Side-chain replacements in a minibinder against a DUF2442 domain-containing protein

The starting design is a 70-residue minibinder that lays one β-strand alongside a strand of its target, a DUF2442 domain-containing protein from Bacillota. All structures and outcomes here are computed, so every statement about binding is a prediction from a modeled interface, not a measurement.

Target: MEGRPITKVEPMENGMLQVTFDTGNFVTVDMKPRFTGFRFGALQHSDIWNSADTDGSFVHWYKSGCPAPVAELAYDEIMKMTLGKSY

Starting design: MKRVVRVFKKDRKIVVELSDGTEVVLFPEFPADFEGTLSFYVKDGFAHVIIKQIDPTNILSIKVEDLLNN

Co-folded model of the target and the binder:
């Protein structure tokens, strides 16, 4: 279903990602287990982790000096991670 | 006055039980192989659903007023 836009993303200490939705509801996802994996390993570097932003549909992370994101998460993926899906 | 009294899993979905016996079913479905536990606490107008597995512990935070007005 459309209409689950992301309004805020907050990369927090200890690898916790807080994602707030347009309803005002939010999730807090422990990303640490994914820092050793292929897709999200770059996030273990604090400069990249703290670069998290959103366009309303995705969370993106960036390496300094690169316009393309080094990692991203869609809304549906964030909800699945919250419910325990491993990526 | 109604309040959240239980949070549990049914048919791969999170179900919130209210004090009047009403059940609110949430949209997200657990993966079929989910092996974890649910608990909750209420703070600052949110019901914080704690989704605990061996590896990650995640929190889904839902406005209580949305649950009560359903």

Binder Ile59 and Ser61 form backbone hydrogen bonds with target Thr28 and Phe26, flanked by further bonds from binder Asn58 and Lys63. Nearby, binder Ile14, Pro28, Phe30 and Pro31 gather around Leu83 on a target helix. Each round compares one replacement with the reference, the best design so far.

Round 1. Leucine in place of binder Asp66 is predicted to destabilize the complex severely. The aspartate, on a helix, only grazes target Thr23 and Asn25. The variant cannot be placed reliably on the target, and such faint original contacts do not explain why.

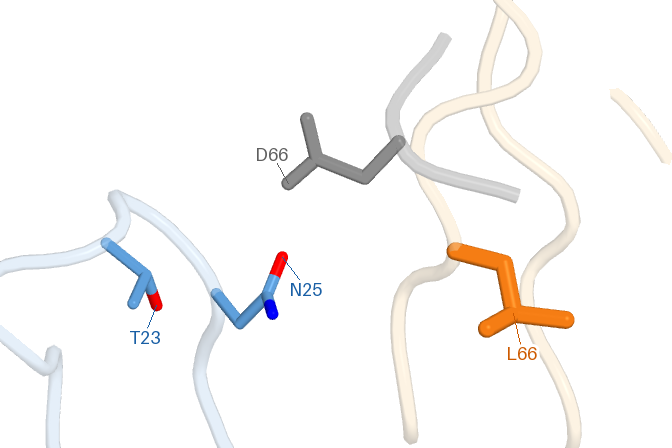
Leucine (orange, as for all new side chains) replaces Asp66 (gray, as for all old ones) near target Thr23 and Asn25 (blue), with the variant laid onto the earlier pose. Dashes in these pictures mark polar contacts in a single prediction; the text goes by what most predictions agree on, which may be fewer bonds.

Round 2. With isoleucine in place of binder Pro31, a large destabilization is predicted. The loop proline rests against target Leu83, whereas the variant has no dependable binding pose. A bulky, β-branched side chain may suit this loop poorly.

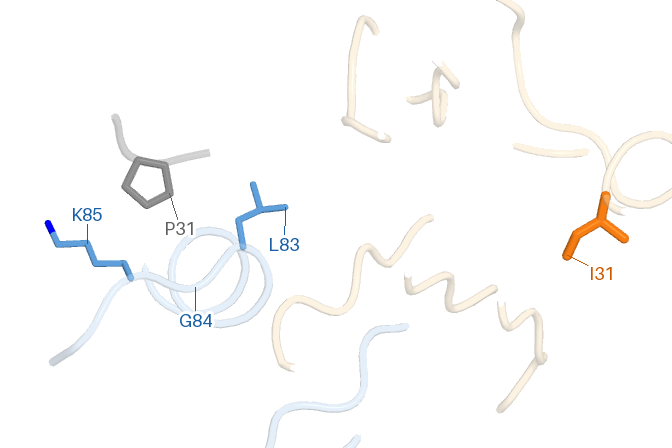
Isoleucine replaces Pro31 near target Leu83, Gly84 and Lys85, with the variant laid onto the earlier pose.

Round 3. Lysine in place of binder Ile14 is predicted to destabilize the complex greatly. The isoleucine reaches from a strand to target Leu83, and the variant's position is uncertain. A charge is plausibly unwelcome in this nonpolar cluster.

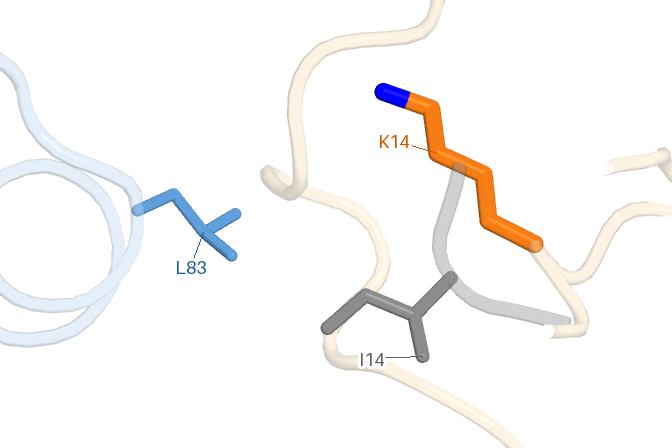
Lysine replaces Ile14 beside target Leu83, with the variant laid onto the earlier pose.

Round 4. Valine in place of binder Ile59 leaves predicted stability about the same. Both residues bond to target Thr28 through the backbone, which likely makes the shorter side chain tolerable, although binder Gln53 loses touch with target Gly84. The starting design remains the reference.

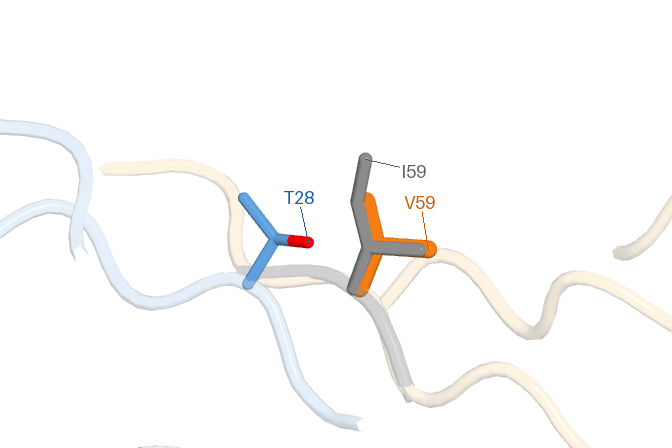
Valine replaces Ile59 opposite target Thr28.

Round 5. Proline in place of binder Ile54 is predicted to stabilize the complex greatly. Neither residue holds a steady target contact, and binder Pro31 stops packing on target Leu83, so contacts do not explain the gain. Proline restricts backbone rotation and may stiffen the loop leading into the pairing strand. This variant becomes the reference.

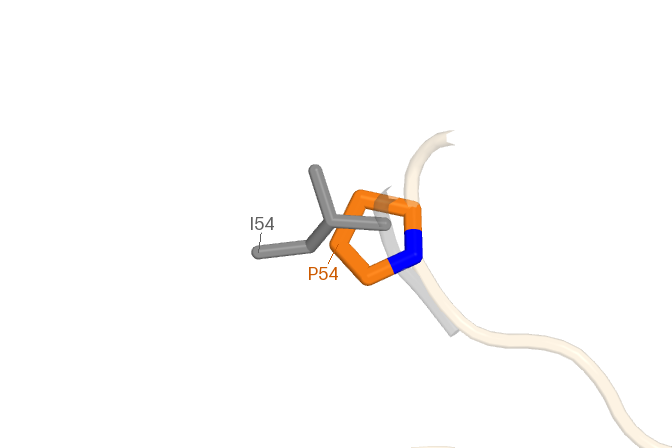
Proline replaces Ile54, with no target residue close enough to draw.

Round 6. Phenylalanine in place of binder Leu60 has little effect on predicted stability. The leucine brushes target Phe26, Val27, Met79 and Thr82, while the ring packs against Val27 and Met79. This largely nonpolar patch appears to accept either side chain, and leucine stays.

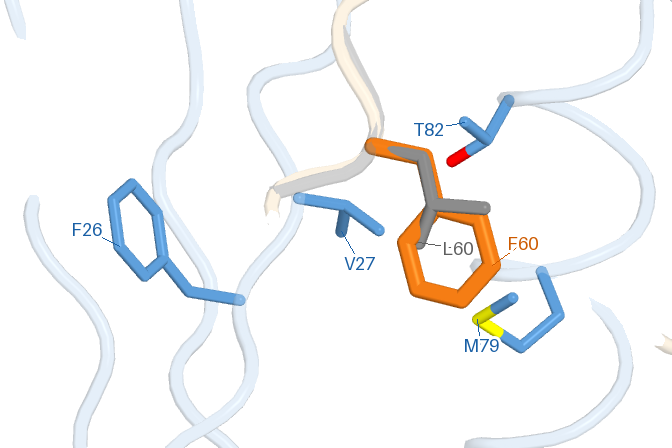
Phenylalanine replaces Leu60 among target Phe26, Val27, Met79 and Thr82.

Round 7. Phenylalanine in place of binder Asp66 is predicted to destabilize the complex. The aspartate's faint touch on target Asn25 disappears, and the ring finds no lasting partner. Binder Lys63 also loses its hydrogen bond to the backbone of target Thr23, which may account for the cost.

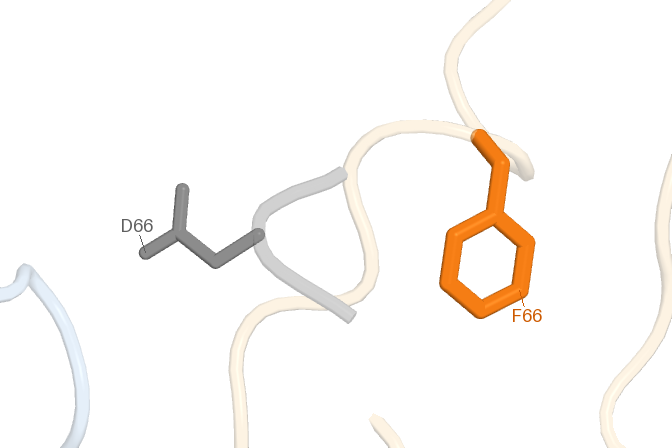
Phenylalanine replaces Asp66, with the old binder laid onto the new pose and no target residue close enough to draw.

Round 8. With serine in place of binder Thr57, predicted stability is essentially unchanged. Both skim target Met16 and Asp30; a marginal contact with target Thr28 goes, and binder Pro31 returns to target Leu83. Threonine's methyl group seems to matter little, and the reference stands.

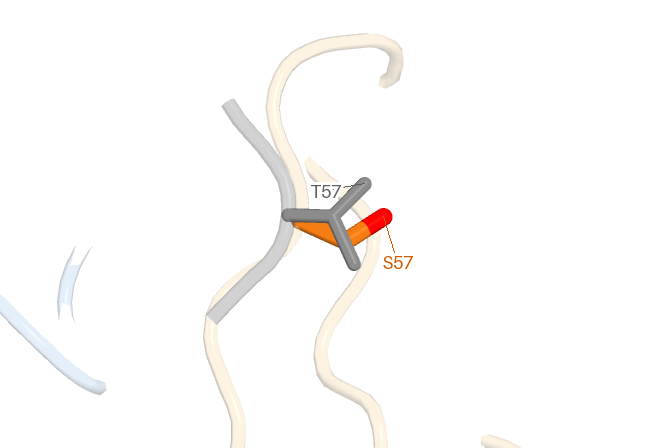
Serine replaces Thr57, with no target residue close enough to draw.

Round 9. Valine in place of binder Ile51 is predicted to be roughly neutral. Packing shifts from target Thr82 to Leu83, apparently an even exchange along the same helix. Isoleucine is retained.

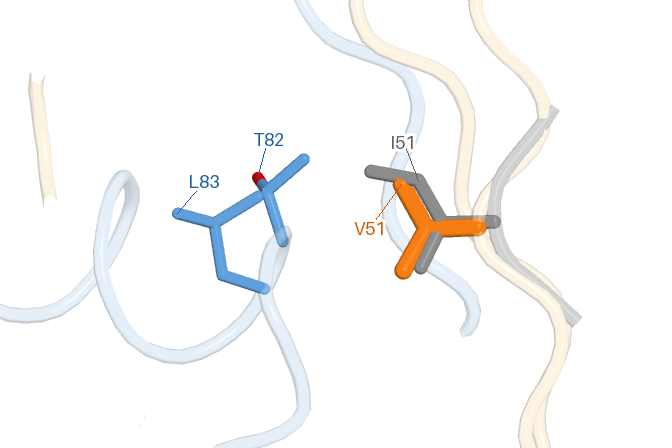
Valine replaces Ile51 near target Thr82 and Leu83.

Round 10. A large destabilization is predicted for histidine in place of binder Leu60. Where leucine makes only light contact, histidine packs on target Val27, Met79 and Thr82 and hydrogen-bonds to Thr82. Binder Phe27 and Phe34 move onto the target helix, while binder Pro28 and Phe30 leave target Leu83 and binder Ile51 leaves Thr82. Since phenylalanine is tolerated, the likely problem is burying a polar ring, a cost that the new hydrogen bond may not repay.

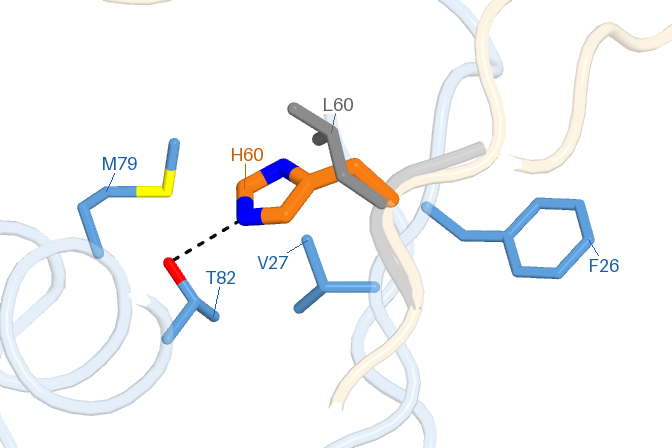
Histidine replaces Leu60 among target Phe26, Val27, Met79 and Thr82.

Round 11. Serine in place of binder Pro56 is predicted to stabilize the complex. The proline lies against target Pro33, whereas serine lies against target Asp30. Binder Asn58 and Ile62 lose packing on target Val29 and Asn25, respectively. A small polar residue may suit the acidic neighbor and let the start of the strand settle more freely. The variant, carrying Pro54 and Ser56, becomes the reference.

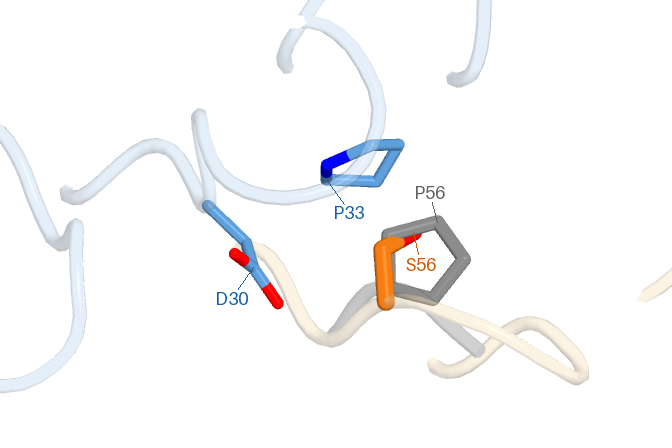
Serine replaces Pro56 near target Asp30 and Pro33.

Round 12. Lysine in place of binder Pro31 is predicted to stabilize the complex. In the reference the proline sits against target Gly84, while the lysine scarcely reaches target Leu83. Binder Phe27 now packs on target Phe21 and Met79, and binder Phe30 on target Tyr75, as binder Pro28 and Ile51 release target Leu83 and Thr82. The benefit probably comes from a repositioned loop that seats its aromatic rings better. Isoleucine's result in round 2 suggests that removing proline is not sufficient, although that round uses an earlier reference. Lys31 joins Pro54 and Ser56 in the new reference.

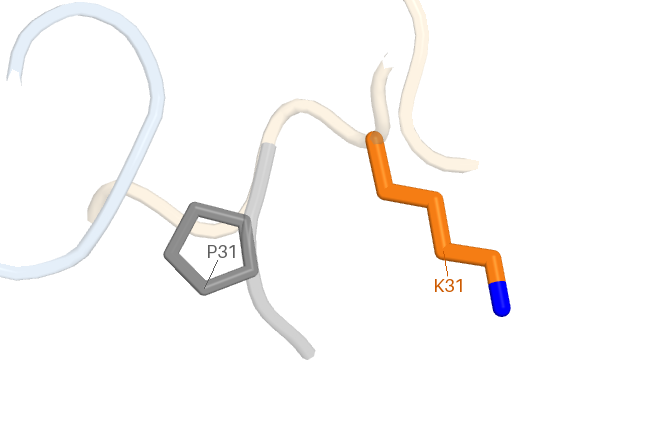
Lysine replaces Pro31, with the old binder laid onto the new pose and no target residue close enough to draw.

Round 13. Tyrosine in place of binder Phe46 makes no appreciable difference to predicted stability. Both rings pack on target Phe26, and the added hydroxyl bonds to the backbone of target Gly24. That bond may simply replace one to water, and phenylalanine stays.

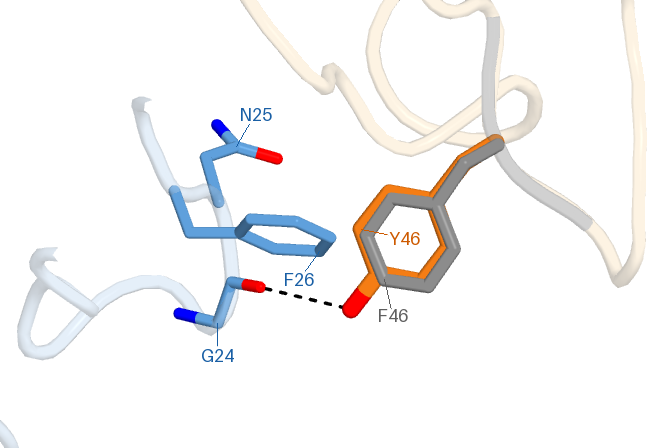
Tyrosine replaces Phe46 near target Gly24, Asn25 and Phe26.

Round 14. Predicted stability holds steady with glutamate in place of binder Asp55. The longer side chain gives up a hydrogen bond to target Ser86 and only brushes target Asp30 and Pro33. The bond therefore appears dispensable, though the reference keeps aspartate.

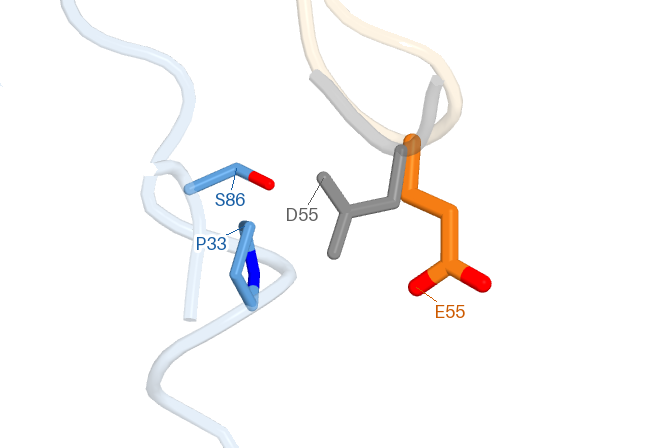
Glutamate replaces Asp55 near target Pro33 and Ser86.

Round 15. Valine in place of binder Asn58 is predicted to destabilize the complex. Both pack on target Val29 and Thr82, but only asparagine hydrogen-bonds to the backbone of target Asp30, Met81 and Thr82. Binder Ser56 and Thr57 also lose their hold on Asp30, and binder Leu60 on target Leu83, while binder Gln53 gains contact with target Ser86. The amide likely ties the target's strand and helix to the binder in a way a nonpolar side chain cannot.

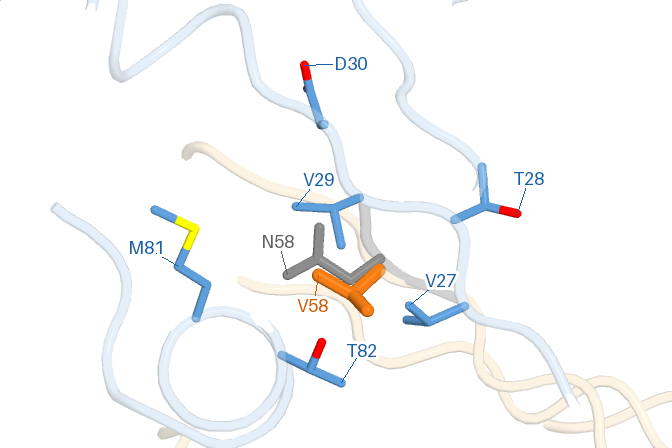
Valine replaces Asn58 beside target Val27, Thr28, Val29, Asp30, Met81 and Thr82.

Round 16. Methionine in place of binder Asp66 is predicted to leave stability much as it is. It packs on target Thr23, whereas aspartate merely grazes target Asn25. Its flexible chain may fit where leucine and phenylalanine do not, but those rounds use different references. Aspartate is kept.

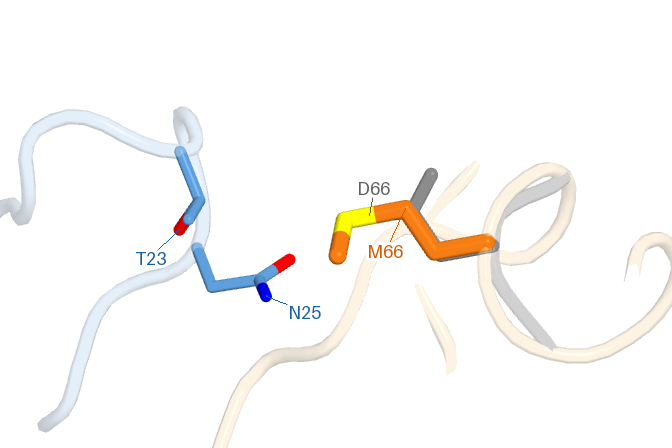
Methionine replaces Asp66 near target Thr23 and Asn25.

Round 17. With isoleucine in place of binder Asp55, no clear change in stability is predicted. The hydrogen bond to target Ser86 gives way to packing on target Pro33, Ser86 and Tyr87. Binder Ser56 takes up a bond to Ser86, and binder Gln53 leaves target Lys85. As in round 14, this loop position seems permissive, and the reference stands.

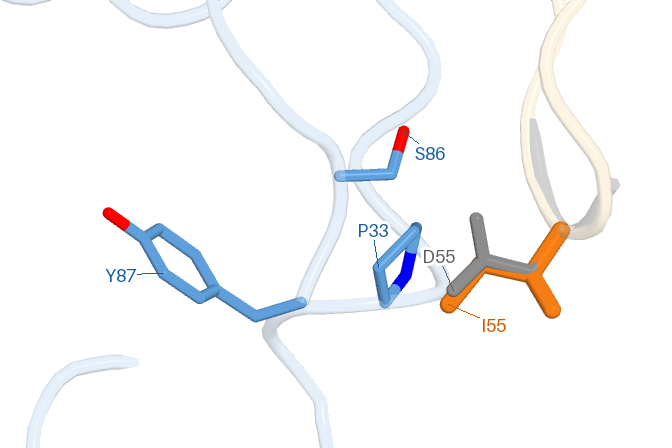
Isoleucine replaces Asp55 near target Pro33, Ser86 and Tyr87.

The best design is the round 12 variant, carrying Lys31, Pro54 and Ser56. It has a confidently modeled interface and is predicted to form a far more stable complex than the starting design.

Final design: MKRVVRVFKKDRKIVVELSDGTEVVLFPEFKADFEGTLSFYVKDGFAHVIIKQPDSTNILSIKVEDLLNN

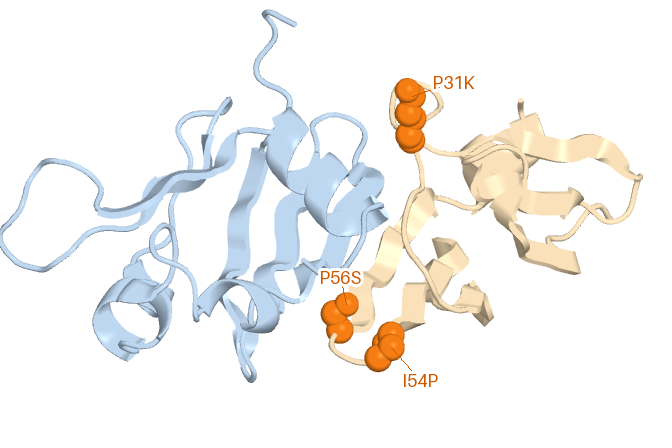
The final complex shows the target in pale blue and the binder in pale orange, with side chains that differ from the start as orange spheres.

For this target, the predictions favor a binder strand that pairs with target Phe26 and Thr28 through the backbone at positions 61 and 59. Binder position 58 calls for an amide that reaches the backbone of target Asp30, Met81 and Thr82, while binder Lys63 secures the other end at target Thr23 and Asn25. Binder position 60 suits a nonpolar side chain near target Val27 and the helix, and either phenylalanine or tyrosine at 46 covers target Phe26.

In the final model, binder Phe27, Phe30 and Phe34 cover the target helix around Met79 and Leu83, and binder Glu35 forms a salt bridge with target Lys85, although none of these binder positions is tested directly. The predicted gains come from proline at binder position 54, serine at 56 and lysine at 31, probably through backbone shape more than added side-chain contact. The predictions disfavor lysine at binder position 14, isoleucine at 31, valine at 58, histidine at 60, and leucine or phenylalanine at 66.